Antibody Fv Variants against the Fe-S Cluster Assembly Protein IscA

The target was the Fe-S cluster assembly iron-binding protein IscA from Clostridiaceae, with the sequence: MEVKMDQTTYEYVKKKGGKISIDLMIPKGCCGGSMIPNIIFNHPPEKKMFKFHKLTYEDLEIYVDKVMDFRDNMVELKLKKKMLIKDIELPTLQLL

The starting Fv, numbered sequentially along each of its heavy and light chains, was: VH: QVQLVQSGAEVKKPGASVKVSCKAFGYNFLIHRLHWVRQAPGQGLEWVGQINPYSGNTRYAQKFQGRVTMTRDTSISTAYMELSRLRSDDTAVYYCARTRASDDSFLESWGQGTMVTVSS VL: DIQMTQSPSSVSASVGDRVTIACQASQYISSALNWYQQRPGKAPQLLIYAADNLESGVPSRFSGSGSGTDFTLTINSLQPEDFATYYCQQFMTDPWTFGGGTKLEIK

All structures and binding effects described here were predicted by computation, and none was measured at the bench.

1. The first mutant carried heavy Arg33His, in CDR-H1. The arginine had hydrogen-bonded to the backbone of target Lys66 and Val67 and rested against Val67. The edit weakened predicted binding relative to the starting design, which remained the running best. No reliable bound structure emerged, possibly because histidine was too short to reach that loop.

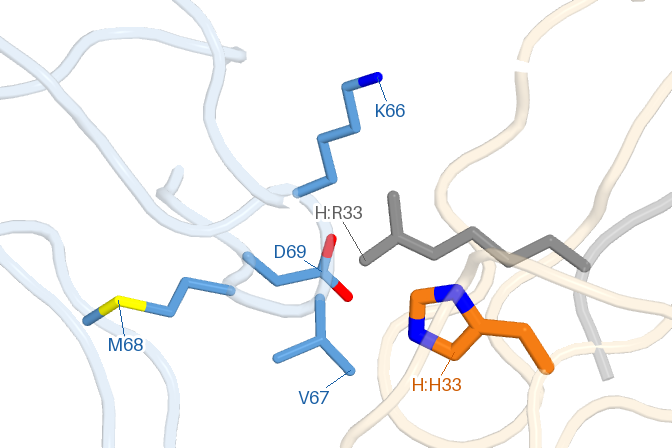
Heavy Arg33His, with the old side chain in gray, the new one in orange, and target Lys66, Val67, Met68 and Asp69 in blue. Dashes in these pictures mark polar contacts in a single prediction; the discussion ignores those that don't recur across predictions.

2. Heavy Arg33Lys kept a positive charge where arginine had engaged the backbone of target Lys66 and Val67. The prediction was a regression from the running best. The complex could not be modelled with confidence, but charge alone appeared insufficient: lysine lacks the flat guanidinium group that lets arginine bridge neighbouring carbonyls.

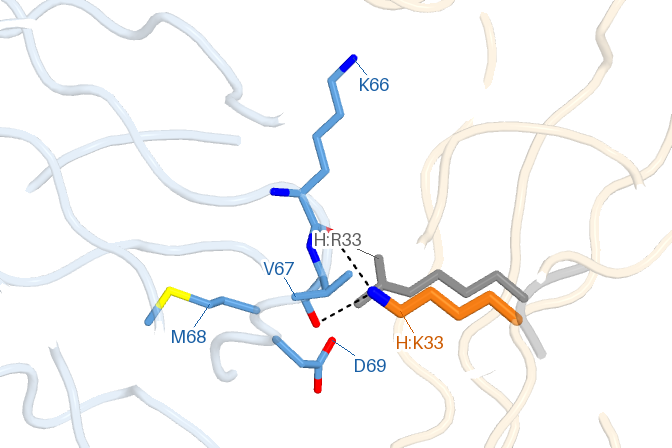
Heavy Arg33Lys beside target Lys66, Val67, Met68 and Asp69.

3. Heavy Tyr54Asn removed a CDR-H2 ring that had lain against target Leu96. Were the binder to take on this edit, the expected result would be little change in binding, so the running best stood. Asparagine still touched Leu96, and heavy Ile31 gained contact with the same residue, perhaps compensating for the ring.

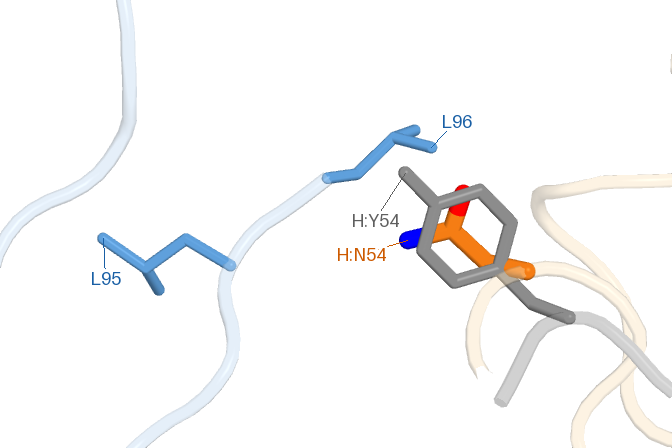
Heavy Tyr54Asn with target Leu95 and Leu96.

4. Light Ala32Gly deleted a CDR-L1 methyl group that had pressed against target Phe50. The edit strengthened predicted binding and was carried forward in the new running best. Glycine only grazed Phe50, so the benefit probably came from extra room for the target's ring or from a more adaptable binder loop.

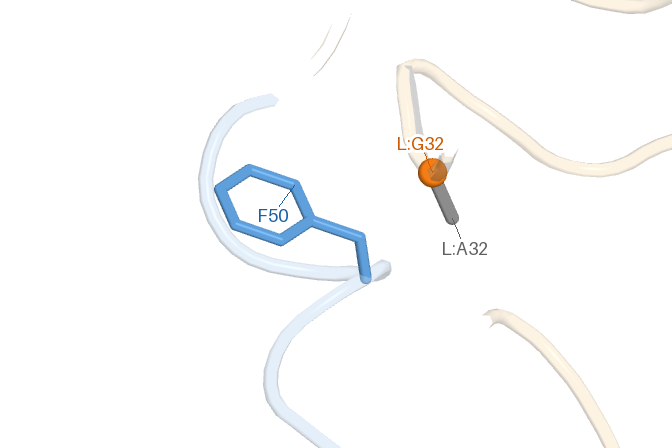
Light Ala32Gly next to target Phe50.

5. Heavy Asn57Val replaced a CDR-H2 asparagine that had sat against target Asp69 and hydrogen-bonded both to it and to the backbone of target Phe70. The computed outcome was a large regression from the running best. No dependable pose was obtained. Valine's nonpolar side chain cannot form hydrogen bonds, which plausibly left these polar groups unsatisfied.

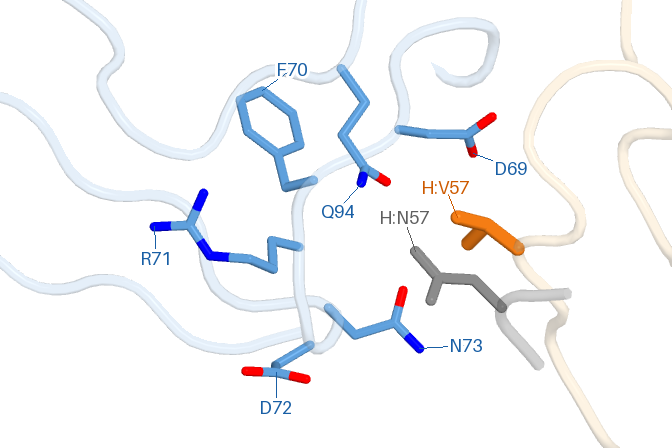
Heavy Asn57Val with the target around Asp69, Phe70 and Asn73.

6. Heavy Arg33Phe put an aromatic ring where arginine had contacted target Val67 and bonded to the loop backbone. Adopting it would, by prediction, cost binding strength. The binding mode was left uncertain. As with histidine and lysine, the likely deficit was arginine's combination of reach and hydrogen-bond donors.

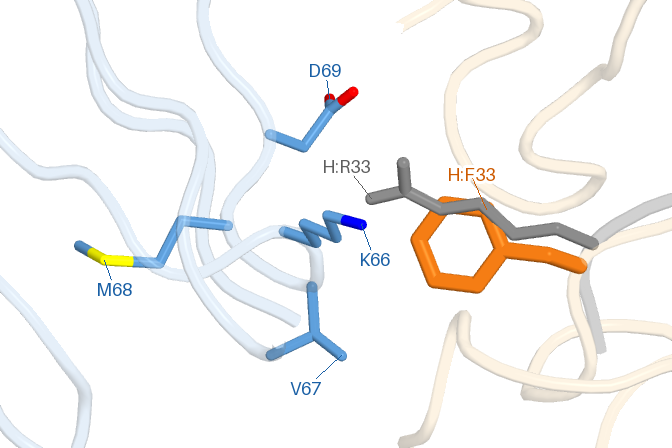
Heavy Arg33Phe alongside target Lys66, Val67, Met68 and Asp69.

7. Heavy Arg59His changed a CDR-H2 residue that had only brushed target His53. The edit weakened modelled binding to the target. The histidine nevertheless lay against target Met1 and Asn73 and hydrogen-bonded to Asn73. These added contacts did not explain the decline.

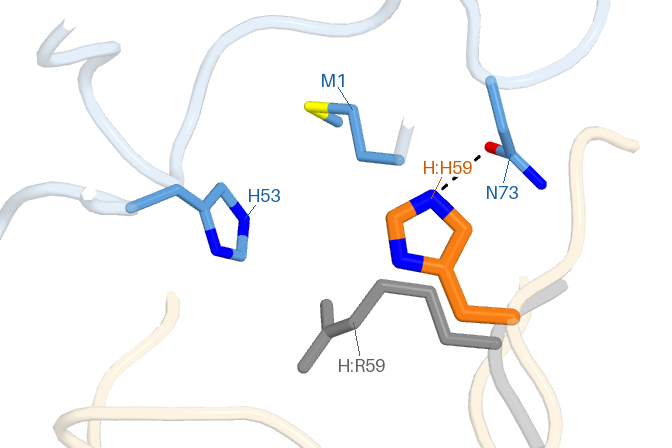
Heavy Arg59His with target Met1, His53 and Asn73.

8. Light Met92Val altered a CDR-L3 residue in marginal contact with target Met49, Phe50 and Lys66. This mutant was a predicted step back from the running best. Valine settled against Phe50, and its backbone hydrogen-bonded to Lys66, so the contacts offered no clear cause. A β-branched residue may have suited the loop less well than flexible methionine.

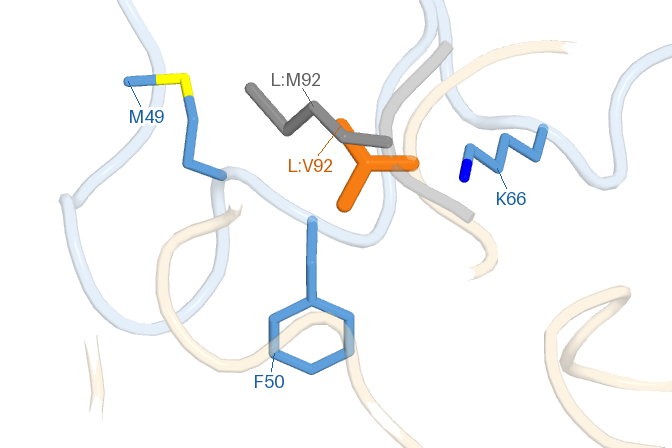
Light Met92Val near target Met49, Phe50 and Lys66.

9. Heavy Asn57Arg introduced a long, cationic side chain where asparagine had bonded to target Asp69 and the Phe70 backbone. Were it adopted, a loss of binding strength would be expected. Yet arginine formed a salt bridge with Asp69 and kept the bond to Phe70. It no longer nestled against Asp69, suggesting that a compact fit mattered more here than complementary charge.

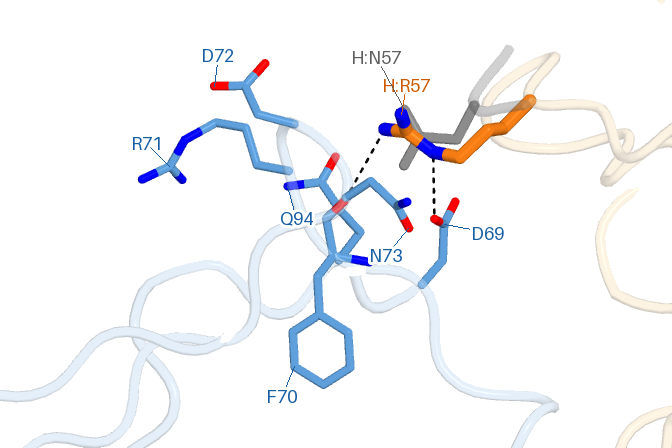
Heavy Asn57Arg and the target loop from Asp69 to Asn73.

10. Heavy Ser55Arg replaced a small CDR-H2 residue that had hydrogen-bonded to target Asp69. The edit greatly weakened predicted binding. The mutant could not be placed reliably on the target. Although its charge complemented the aspartate, arginine was probably too large for the turn that serine had occupied.

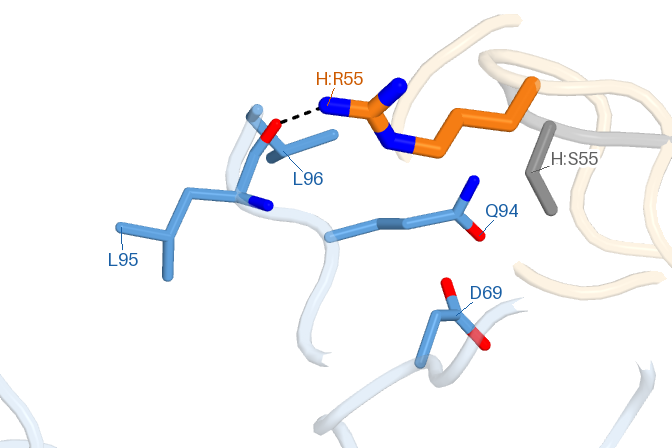
Heavy Ser55Arg with target Asp69, Gln94, Leu95 and Leu96.

11. Heavy Asn57Thr substituted a hydroxyl-bearing side chain for the amide that had linked target Asp69 and the Phe70 backbone. The calculation showed a regression from the running best, with no trustworthy pose. Taken with valine and arginine, this implied that hydrogen-bonding ability limited the damage, while the length and shape of asparagine fitted best.

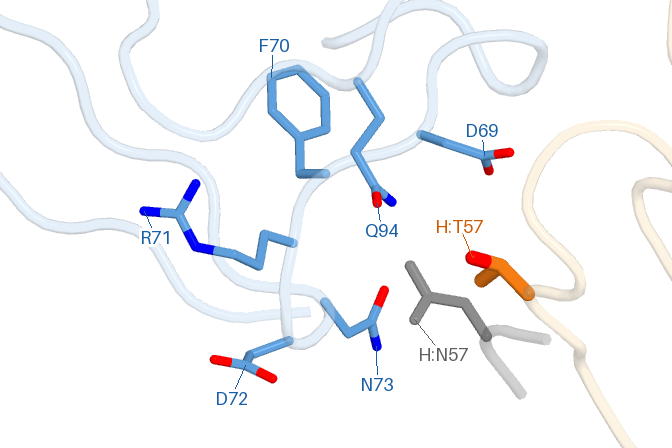
Heavy Asn57Thr with nearby target residues, including Asp69, Phe70 and Asn73.

12. Light Ser30Leu exchanged a CDR-L1 serine that had hydrogen-bonded to the backbone of target Glu46. Had the binder taken it on, the predicted result would have been a large loss of binding. The bound arrangement was unresolved. Leucine removed the hydroxyl and added bulk near target Met49 and Phe50, and either could have been responsible.

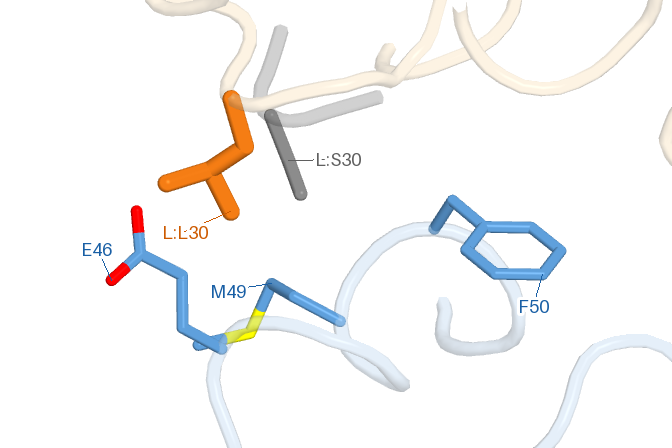
Light Ser30Leu beside target Glu46, Met49 and Phe50.

13. Light Ala50Trp placed an indole in CDR-L2, where the alanine had touched target Phe50. The edit sharply weakened computed binding. No convincing complex was found. Aromatic rings often pair favorably, but this site probably had space for little more than a methyl group.

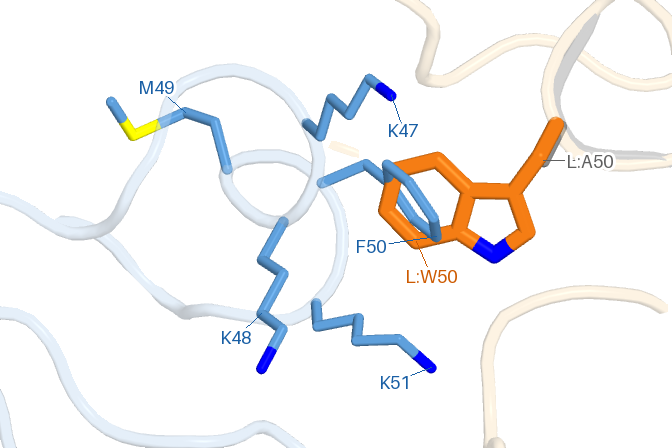
Light Ala50Trp laid onto the earlier design's pose, with target Lys47, Lys48, Met49, Phe50 and Lys51.

14. Light Phe91Gly removed a CDR-L3 ring that had leaned on target Phe50, at a position whose backbone hydrogen-bonded to target Lys66. The prediction was a large improvement on the running best, and the edit was kept alongside light Ala32Gly. Glycine preserved the backbone bond. Heavy Ser105 gained contact with Phe50 and heavy Asn57 with target Asn73, while heavy Arg33 ceased to rest on target Val67. Removing the ring may have relieved crowding and let the target settle differently between the chains.

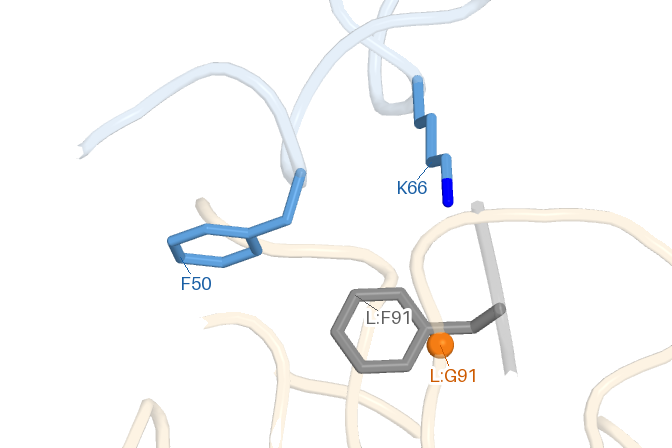
Light Phe91Gly with target Phe50 and Lys66.

15. Heavy Tyr54Leu set an aliphatic side chain where tyrosine had contacted target Leu96. With this edit, binding would be expected to stay about the same, and it was not retained. Leucine maintained the contact, as asparagine had earlier, suggesting that this position did not depend on an aromatic ring.

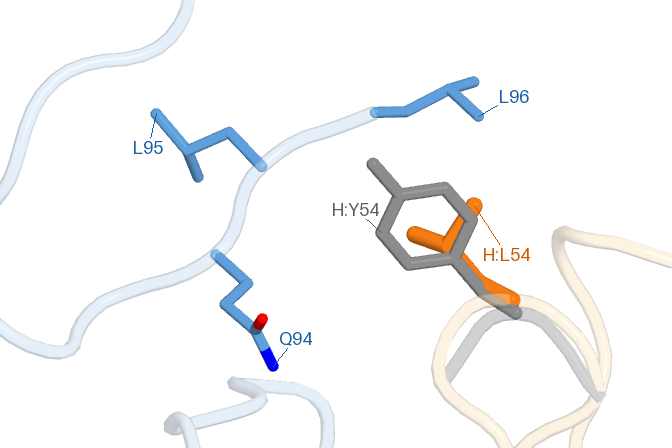
Heavy Tyr54Leu near target Gln94, Leu95 and Leu96.

16. Heavy Asn52Ser shortened a CDR-H2 residue that had hydrogen-bonded to target Asp69. The edit strengthened modelled binding and joined the two glycine edits in the running best. Serine kept the bond to Asp69, heavy Tyr54 gained contact with target Gln94, and heavy Asp103 exchanged its salt bridge with target Lys51 for simple packing. The smaller donor perhaps fitted more easily around the aspartate, although the shifts elsewhere left the cause uncertain.

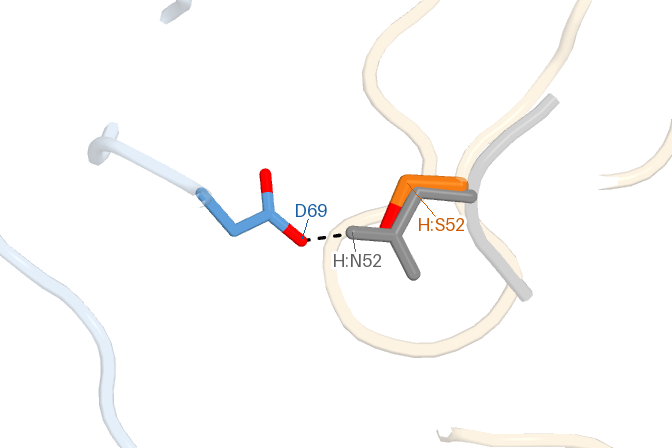
Heavy Asn52Ser next to target Asp69.

17. Heavy Ser105Lys lengthened a CDR-H3 residue that had sat against target Phe50. The computed result was a severe regression from the running best. No pose could be assigned with confidence. Lysine probably crowded Phe50, and its charge may have been unwelcome near target Lys48, Lys51 and Lys66.

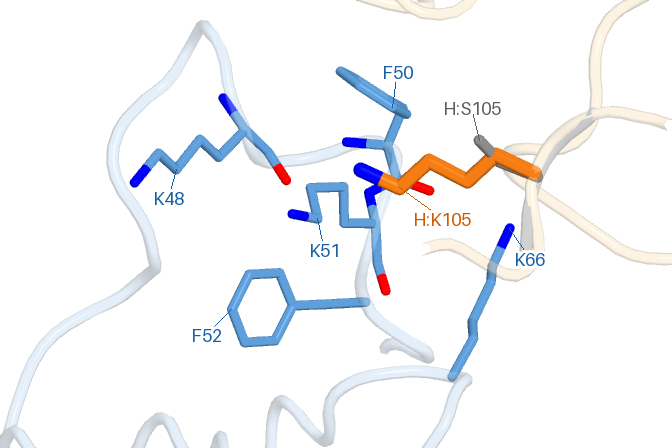
Heavy Ser105Lys laid onto the earlier design's pose, with target Lys48, Phe50, Lys51, Phe52 and Lys66.

18. Heavy Ile31Met replaced a branched CDR-H1 side chain that had lain against target Leu96. Were the binder to take it on, essentially no change in binding would be predicted, and isoleucine was kept. Methionine met the same residue, so either hydrophobic side chain appeared adequate.

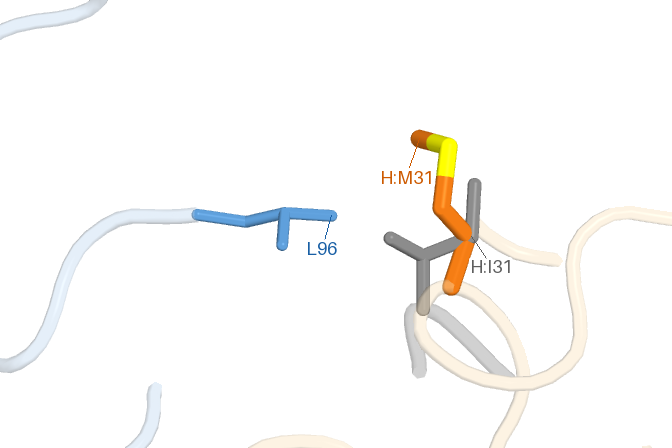
Heavy Ile31Met with target Leu96.

The best design overall was light Ala32Gly + light Phe91Gly + heavy Asn52Ser. It was predicted to bind far better than the start, and its interface was modelled with confidence.

Its sequence was: VH: QVQLVQSGAEVKKPGASVKVSCKAFGYNFLIHRLHWVRQAPGQGLEWVGQISPYSGNTRYAQKFQGRVTMTRDTSISTAYMELSRLRSDDTAVYYCARTRASDDSFLESWGQGTMVTVSS VL: DIQMTQSPSSVSASVGDRVTIACQASQYISSGLNWYQQRPGKAPQLLIYAADNLESGVPSRFSGSGSGTDFTLTINSLQPEDFATYYCQQGMTDPWTFGGGTKLEIK

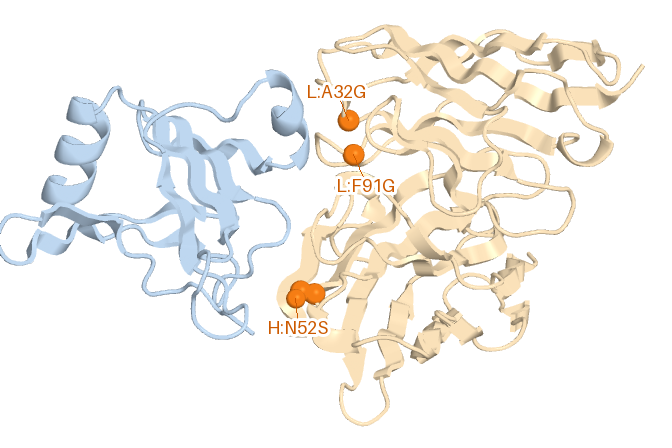
The whole final complex, with the target in pale blue, the binder in pale orange and the side chains that differ from the start as orange spheres.

The predictions favored a binder that left room for target Phe50. In the final model, that residue was surrounded by light Ser30, Ser31, Ala50 and Met92 and by heavy Ser105. Glycine was preferred at light positions 32 and 91, even though the residues it replaced had touched Phe50, and methionine was preferred to valine at light 92. Polar contacts bordered this site: light Tyr28 bonded to target Glu46, light Ser30 to its backbone, and the backbones of light Gly91 and Met92 to target Lys66.

Around target Asp69, the predictions favored compact, neutral hydrogen-bond donors, namely serine at heavy positions 52 and 55 and asparagine at heavy 57. They also favored arginine at heavy 33, which in the final model formed a salt bridge with Asp69 and bonded to the backbone of target Lys66 and Met68. Heavy positions 31 and 54, which covered target Leu96, tolerated the alternatives tried.

The changes to avoid, on these predictions, were bulky side chains at light 30, light 50 or heavy 105, replacement of heavy Arg33 or Asn57, histidine at heavy 59, and arginine at heavy 55 or 57 despite the neighbouring aspartate. Modelled binding appeared to depend more on space for Phe50 and well-fitted hydrogen bonds around Asp69 than on added contacts or charge.